The target is thioredoxin C-1 from unclassified Caudoviricetes.

Target sequence: MKILKFYADWCGPCKALSNALAGIEGDLAERNVKLENINADDKDELAADFGVRGLPTTLIIAEDGETVLFRKPGMYSKEDLLAIIDELQKPK

Starting minibinder: NPIFEKVVKEILEDFVEDNKRDIRKLFKENKKASKEEVERVRKRMYRKAEYRFFTFFGEGIAEEYVEKFEKKLKKMDKYADKEVKKIVKKYQ

Predicted complex (target, then binder):
Amino acid sequence: MKILKFYADWCGPCKALSNALAGIEGDLAERNVKLENINADDKDELAADFGVRGLPTTLIIAEDGETVLFRKPGMYSKEDLLAIIDELQKPK
Amino acid sequence: NPIFEKVVKEILEDFVEDNKRDIRKLFKENKKASKEEVERVRKRMYRKAEYRFFTFFGEGIAEEYVEKFEKKLKKMDKYADKEVKKIVKKYQ
Repeated sequence: MKILKFYADWCGPCKALSNALAGIEGDLAERNVKLENINADDKDELAADFGVRGLPTTLIIAEDGETVLFRKPGMYSKEDLLAIIDELQKPK
Repeated sequence: NPIFEKVVKEILEDFVEDNKRDIRKLFKENKKASKEEVERVRKRMYRKAEYRFFTFFGEGIAEEYVEKFEKKLKKMDKYADKEVKKIVKKYQ
């Protein structure tokens, strides 16, 4: 699974979210999850393809690169994101 | 709704000014900027206005407000197009 975090340089809440997620890389690596930061101004077709309308928006994408497992517009905590990942990775 | 009208007015006014500012910047940096480069800037400003709207009101805002906003944005885009064309003529 892969995380796509959509942002824009003019987006204040996007910067706040990045700060809230500081240091998450180790936690994600432990879970074999990659996070990709997507500038929505540069990748407008990708943002549109995933139905991203507001910023920030965070998606968790399945191994197929297309299926959206989880969608979170707006702010959240590092702990909330990790809990969602752990839930999605449960075998059953 | 006075909050809706105020926020939308601000977004649309900024949209026009953003178009003019960024098109002038485009030609300042590349006096031979192509029609495609102009359209790319205009598309980005349109999406920025949409992102600001949904970031402020949330993606769950009632569809009637989305329709009102989109209608106003389309009208303002026609105005912005005319203003941008005046700017482009100055560099040709």

Every structure and every effect on binding described here comes from computation, with nothing measured at the bench.

The first variant puts aspartate in place of Arg47 and glutamine in place of Lys48, both in the binder's second helix. It scores below the starting design, which remains the reference, the best design so far. Arg47 originally lies against the target's Asp44 and Lys48 against its Trp10, whereas the variant cannot be placed reliably. Aspartate could repel Asp44, though the two mutations are not separated here.

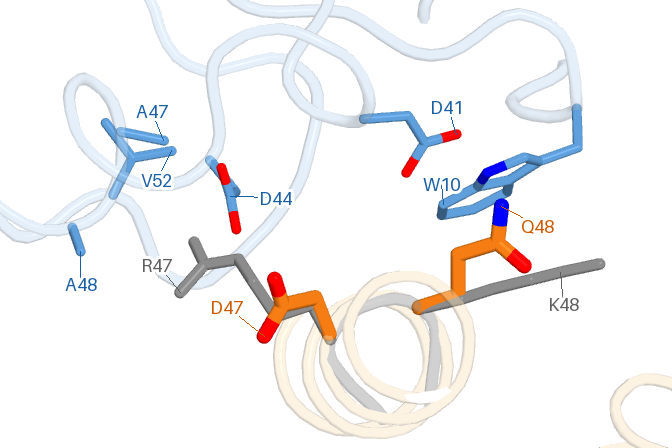
Asp47 and Gln48 overlaid on the reference pose near target Trp10, Asp41 and Asp44, with old side chains gray, new ones orange and target residues blue. Dashes in these pictures mark polar contacts in a single prediction; the discussion ignores those that don't recur across predictions.

With leucine in place of Arg52, also in helix 2, predicted affinity is higher, and this variant becomes the reference. Arginine only grazes the target's Trp10, while leucine packs against it, plausibly because a hydrophobic side chain suits the indole ring. Elsewhere, binder Glu63 gains a salt bridge to target Arg53, and the binder's loop residue Glu59 loses its packing on Arg53 and its hydrogen bonds to the target backbone at Arg53 and Gly54.

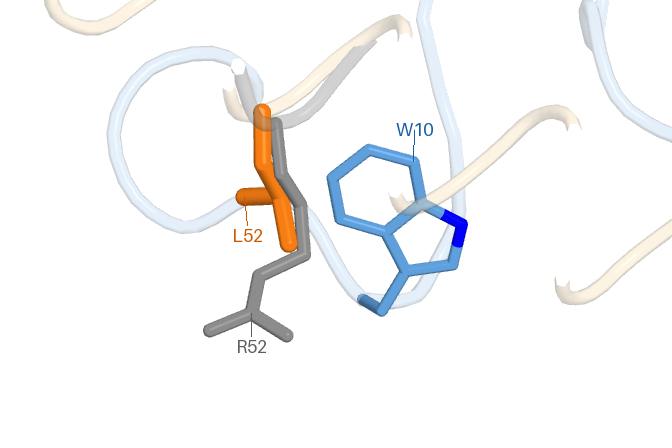
Leucine in place of Arg52, beside target Trp10.

Lysine in place of Pro2 in helix 1, together with tyrosine in place of Phe54 in helix 2, scores about level with the reference and is not kept. Position 2 has no lasting contact with the target either way, and both rings at 54 rest on target Arg53. Binder Glu59 regains its Arg53 packing and Gly54 hydrogen bond while Glu63 loses its salt bridge, with no evident net benefit.

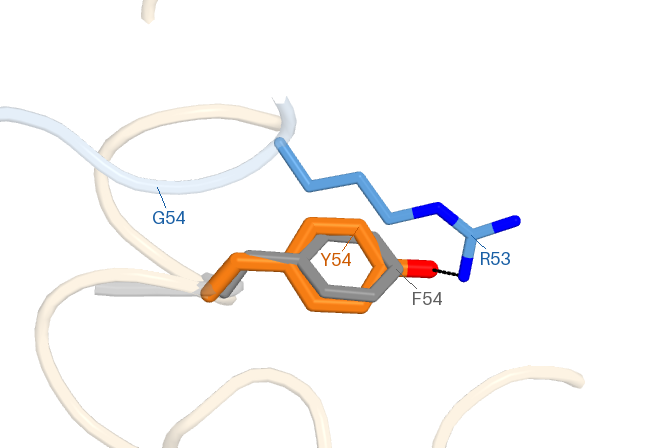
Tyrosine in place of Phe54, beside target Arg53 and Gly54.

Next come arginine in place of Tyr51 in helix 2 and valine in place of Ile87 in helix 3. By the model, this variant is more likely to bind, and both mutations carry forward. Arg51 keeps tyrosine's packing on target Trp10, Ala40 and Leu55 and gives up Arg53. It adds a hydrogen bond to the Ala40 backbone and salt bridges to target Asp41 and Asp44. A long cationic side chain suits this spot, where hydrophobic surface borders two acids. That probably explains the gain, since position 87 makes no steady target contact, but neither mutation is tested alone.

The surroundings shift too. Binder Arg40 pairs with target Glu45, Arg44 moves from target Asp41 to Asp44, and Arg47 reaches target Ala48. Binder Lys48 leaves Trp10, and Glu63 loses its bridge to Arg53.

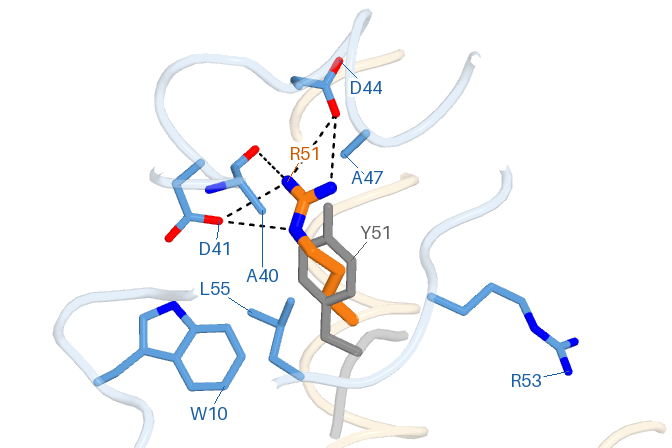
Arginine in place of Tyr51, among target Trp10, Ala40, Asp41, Asp44 and Leu55.

Glutamine in place of Arg47 with arginine in place of Lys48 scores far below the new reference. In the reference, Arg47 packs against target Asp44 and Ala48 and forms a salt bridge with Asp44, while Lys48 touches target Asp41. The variant has no dependable binding geometry. Neutral glutamine cannot make that salt bridge, a likely cost, although the larger head group at 48 may also matter.

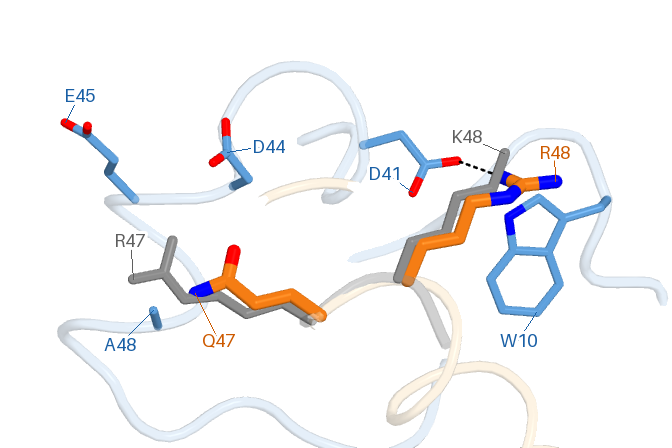
Gln47 and Arg48 near target Trp10, Asp41, Asp44 and Ala48.

Phenylalanine in place of Leu52 leaves predicted affinity essentially unchanged, so leucine stays. Both side chains lie against target Trp10, and an aromatic ring apparently offers nothing extra. Binder Glu59 gains a salt bridge to target Arg53 and loses its packing on Gly54.

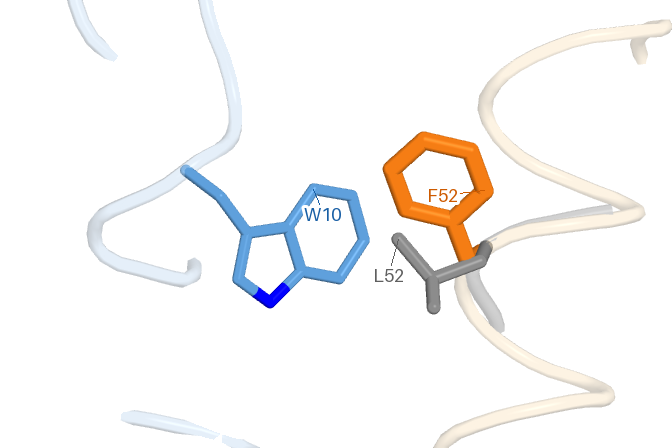
Phenylalanine in place of Leu52, beside target Trp10.

A variant with lysine in place of Arg47 and alanine in place of Phe54 is far less likely to bind, by the model. Its position on the target is uncertain. Lysine retains the charge but may not reproduce arginine's hold on target Asp44 and Ala48, and alanine removes the ring that covers target Arg53. Either loss could be responsible.

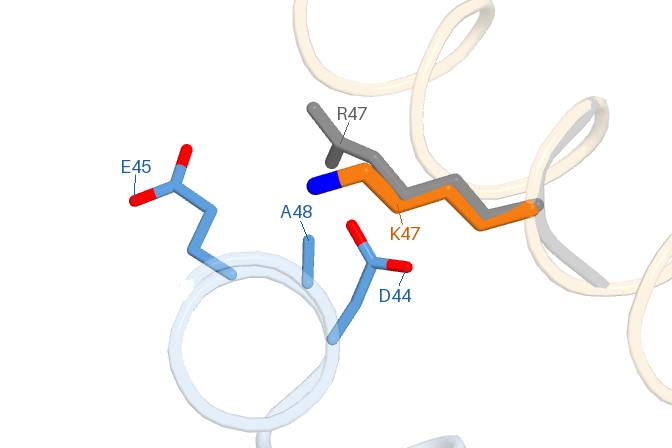
Lysine in place of Arg47, overlaid on the reference pose near target Asp44, Glu45 and Ala48.

Proline in place of Arg51 lowers predicted affinity sharply, and no convincing complex emerges. Proline cannot supply arginine's salt bridges to target Asp41 and Asp44 or its hydrogen bond to Ala40. It also lacks a backbone NH, so it may distort the helix that carries most of the interface.

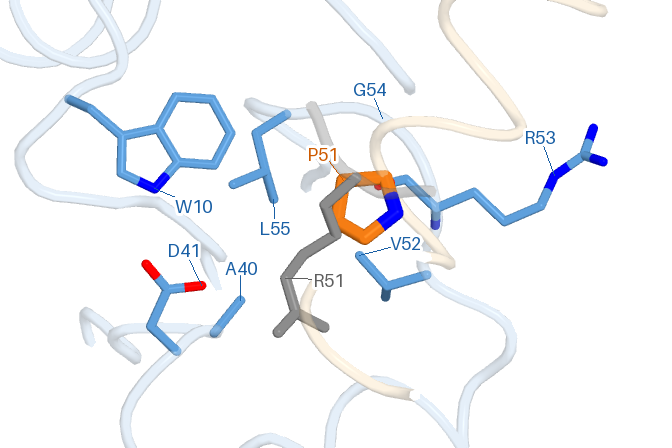
Proline in place of Arg51, overlaid on the reference pose near target Trp10, Ala40, Asp41 and Leu55.

Lysine in place of Leu52 with tyrosine in place of Phe56, both in helix 2, scores above the reference and replaces it. Lysine lies against target Trp10 as leucine does, and neither ring at 56 keeps steady contact with the target. Lysine's methylenes and charged tip can both interact favorably with an indole, but the contacts do not explain the gain or show which mutation provides it.

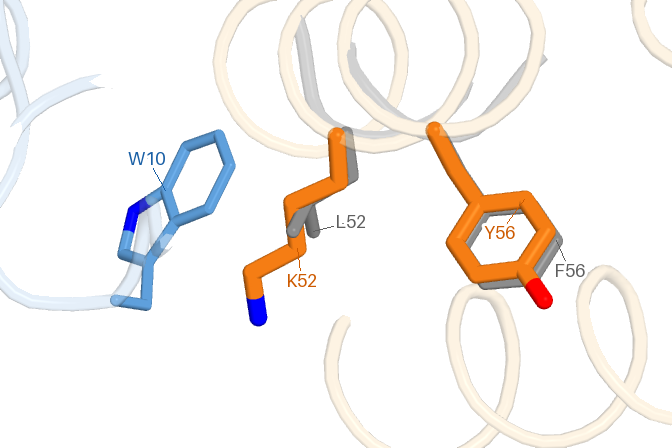
Lys52 and Tyr56, shown with target Trp10.

With phenylalanine in place of Arg47 and tyrosine in place of Arg51, predicted affinity is much lower. The model finds no trustworthy arrangement for the pair of proteins. Tyrosine at 51 is compatible with the starting complex, so the trouble may be phenylalanine itself, or the removal of both arginines that form salt bridges with the target's Asp41/Asp44 patch.

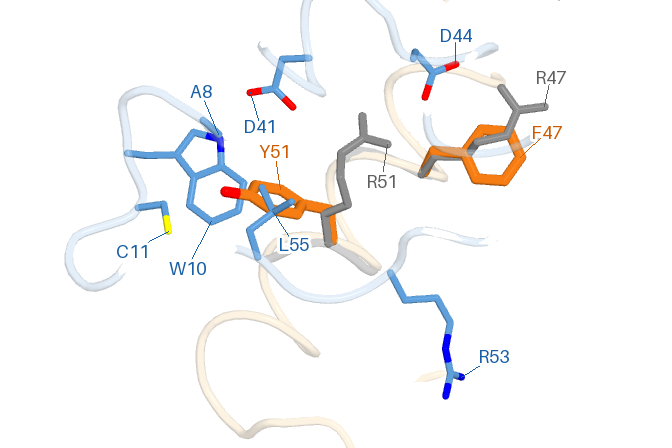
Phe47 and Tyr51 overlaid on the reference pose near target Trp10, Asp41, Asp44 and Leu55.

Tyrosine in place of Lys48, on its own, scores far below the reference. Tyrosine still touches target Asp41, and the only contact lost is the packing of binder Glu59 on target Gly54, which seems too little to explain the drop. A flexible cation may simply suit this acidic neighborhood better than a bulky neutral ring.

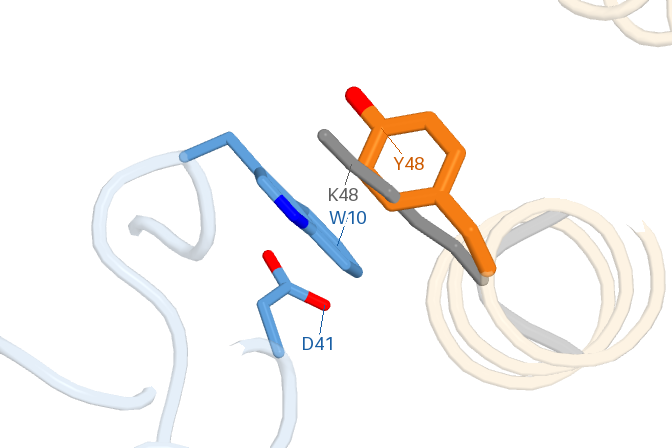
Tyrosine in place of Lys48, near target Trp10 and Asp41.

Glutamine in place of Thr55 in helix 2, plus leucine in place of Glu59 in the following loop, makes binding much less likely in the model. In the reference, Thr55 nestles against target Trp10 and Leu55 and hydrogen bonds to the Leu55 backbone. Glu59 hydrogen bonds to the target backbone at Gly54 and packs against Gly54 and Pro73. The variant lacks a well-defined pose, perhaps because glutamine is too long for threonine's niche and leucine's side chain cannot hydrogen bond.

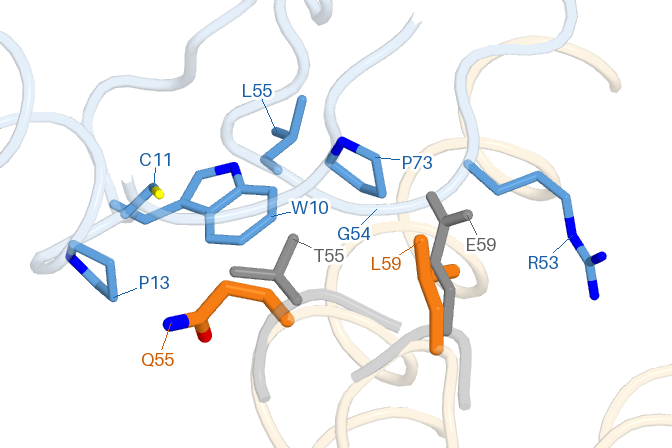
Gln55 and Leu59 near target Trp10, Gly54, Leu55 and Pro73.

The variant with methionine in place of Arg44 and glutamate in place of Phe54, both in helix 2, scores far below the reference. The two positions still touch target Asp44 and Arg53, respectively, and binder Arg51 picks up contact with Arg53. However, binder Glu59 loses its hydrogen bond to target Gly54 and its packing on Gly54 and Pro73. An acid beside Arg53 looks attractive on paper, but a ring at 54 may better support the neighboring loop. Methionine's share is unknown.

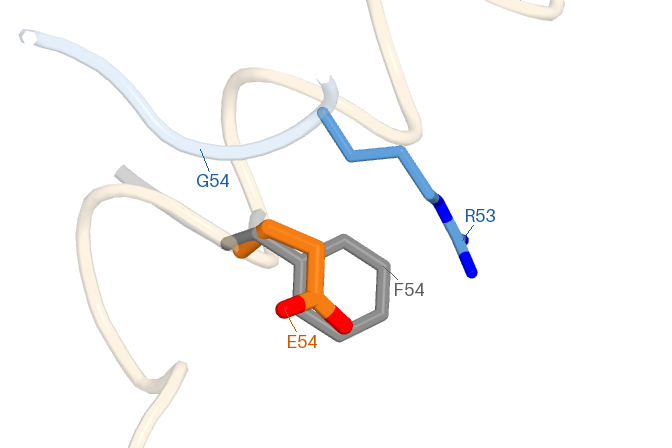
Glutamate in place of Phe54, beside target Arg53 and Gly54.

Glutamine in place of Thr55 returns, now with lysine in place of Glu59. Predicted affinity is far lower, and the binder's placement is unresolved. Both side chains that hydrogen bond to the target's Gly54–Leu55 backbone are again replaced. Because the two variants that alter Glu59 share Gln55, neither reveals how much Glu59 matters alone.

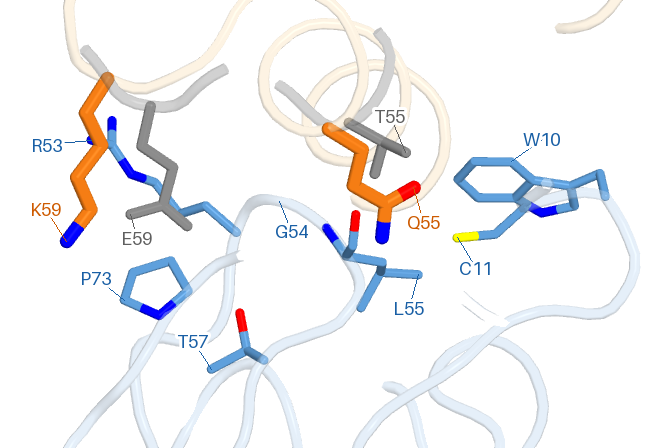
Gln55 and Lys59 overlaid on the reference pose near target Trp10, Gly54, Leu55 and Pro73.

Alanine in place of Arg44 with tyrosine in place of Phe54 raises predicted affinity, giving a new reference. Ala44 still touches target Asp44 and Tyr54 still rests on target Arg53, so the contacts offer no clear reason. Tyr54 appeared earlier in a variant with no net effect, which hints that the smaller residue at 44 helps, but the background and partner mutation differ.

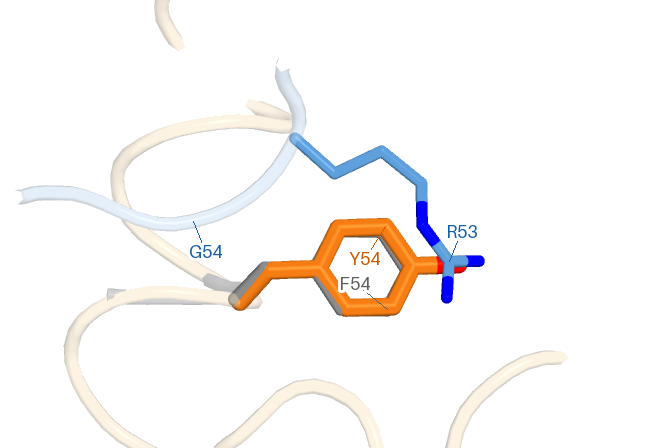
Tyrosine in place of Phe54, with target Arg53 and Gly54.

Given isoleucine in place of Ala44 and lysine in place of Arg51, the binder is less likely to bind, by the model. Isoleucine maintains contact with target Asp44. Lysine preserves both salt bridges, the hydrogen bond and the packing on target Trp10 and Ala40, but no longer touches Leu55. Arginine's broader head may fill the site better, and beta-branched isoleucine is also less favorable in a helix than alanine.

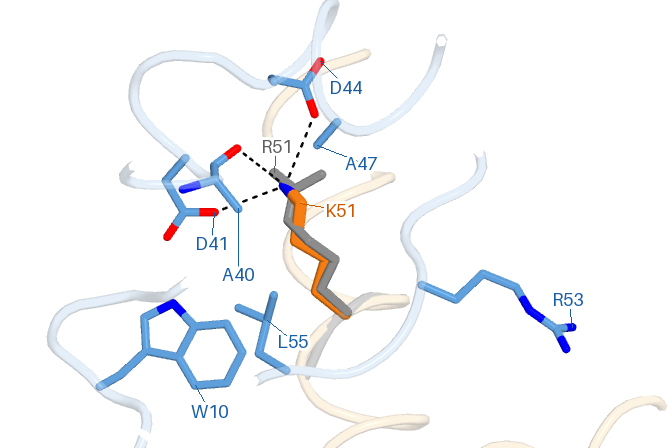
Lysine in place of Arg51, among target Trp10, Ala40, Asp41, Asp44 and Leu55.

Glutamine in place of Arg40, in helix 2, scores about the same as the reference and is not adopted. Arginine packs against target Glu45 and forms a salt bridge with it, whereas glutamine hardly reaches it. This ion pair seems to contribute little, as is common where water competes for the charges.

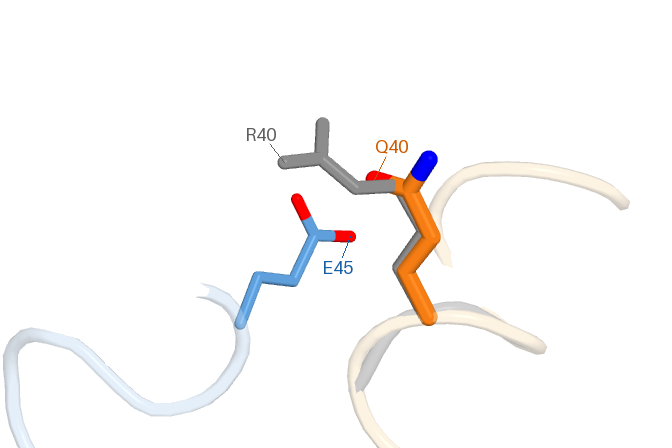
Glutamine in place of Arg40, beside target Glu45.

With asparagine in place of Thr55, predicted affinity is much lower. Asparagine still touches target Trp10 but loses both the packing on Leu55 and the hydrogen bond to its backbone. Binder Arg51 also loses its hydrogen bond to target Ala40. This single mutation suggests that polarity is not enough, and that the site depends on how threonine positions its hydroxyl and methyl groups.

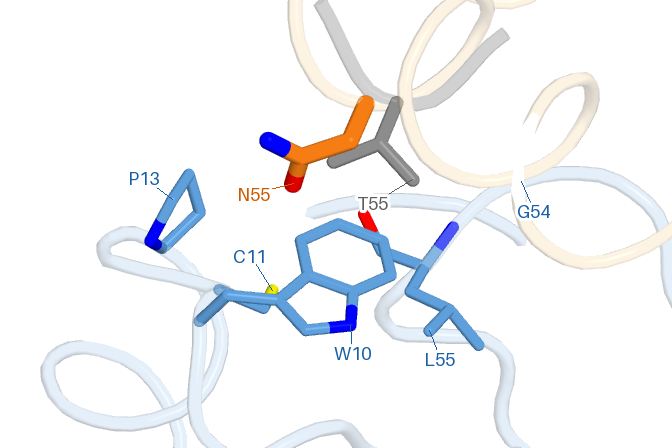
Asparagine in place of Thr55, near target Trp10, Gly54 and Leu55.

Tryptophan in place of Lys48 with aspartate in place of Tyr54 scores far below the reference. Lys48 had touched target Asp41 and Tyr54 target Arg53, but the variant cannot be positioned with confidence. The result echoes the earlier drops with a ring at 48 or an acid at 54, though the blame cannot be divided.

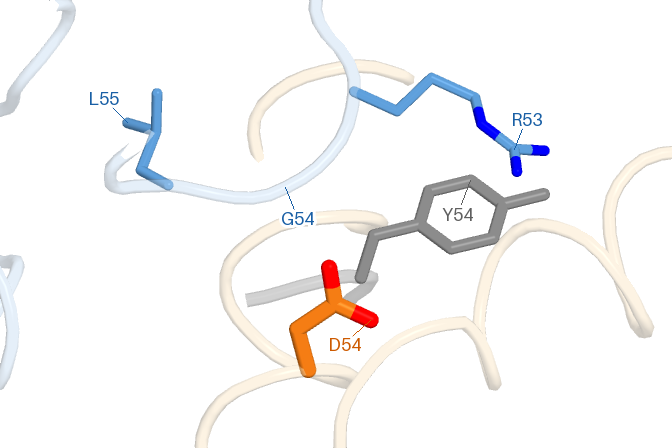
Aspartate in place of Tyr54, overlaid on the reference pose near target Arg53, Gly54 and Leu55.

The best design overall is the reference that gained Ala44 and Tyr54, which also carries Arg51, Lys52, Tyr56 and Val87. It scores far above the start, and its interface is predicted with confidence.

Final sequence: NPIFEKVVKEILEDFVEDNKRDIRKLFKENKKASKEEVERVRKAMYRKAERKFYTYFGEGIAEEYVEKFEKKLKKMDKYADKEVKKVVKKYQ

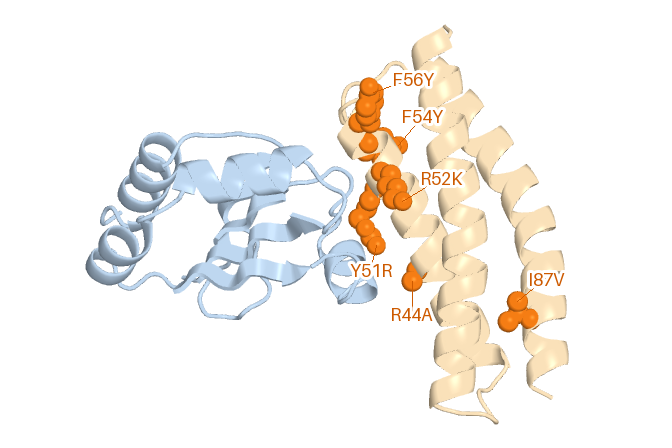
The final complex, with the target pale blue, the binder pale orange and side chains that differ from the start as orange spheres.

The predictions favor a binder helix that presents positive charge to the target's Asp41 and Asp44 while packing against its Trp10 and Leu55. Arginine at binder position 51 does both, supported by arginine at 47 and lysine at 48. Threonine at 55 supplies a hydrogen bond to the target's Leu55 backbone, and phenylalanine or tyrosine at 54 covers its Arg53. Binder Glu59 seems worth retaining, although it is never changed alone: in the final model it engages target Gly54 and Pro73 and forms salt bridges with Arg53 and Arg71.

There is more freedom at binder position 52, where leucine, phenylalanine and lysine all lie against Trp10. Alanine suffices at 44, and the salt bridge from 40 appears dispensable. The predictions argue against proline at 51, a bulky aromatic at 48 and asparagine at 55. On the weaker evidence of paired mutations, they also disfavor replacing Arg47, putting glutamine at 55, or trading the ring at 54 for alanine or an acid.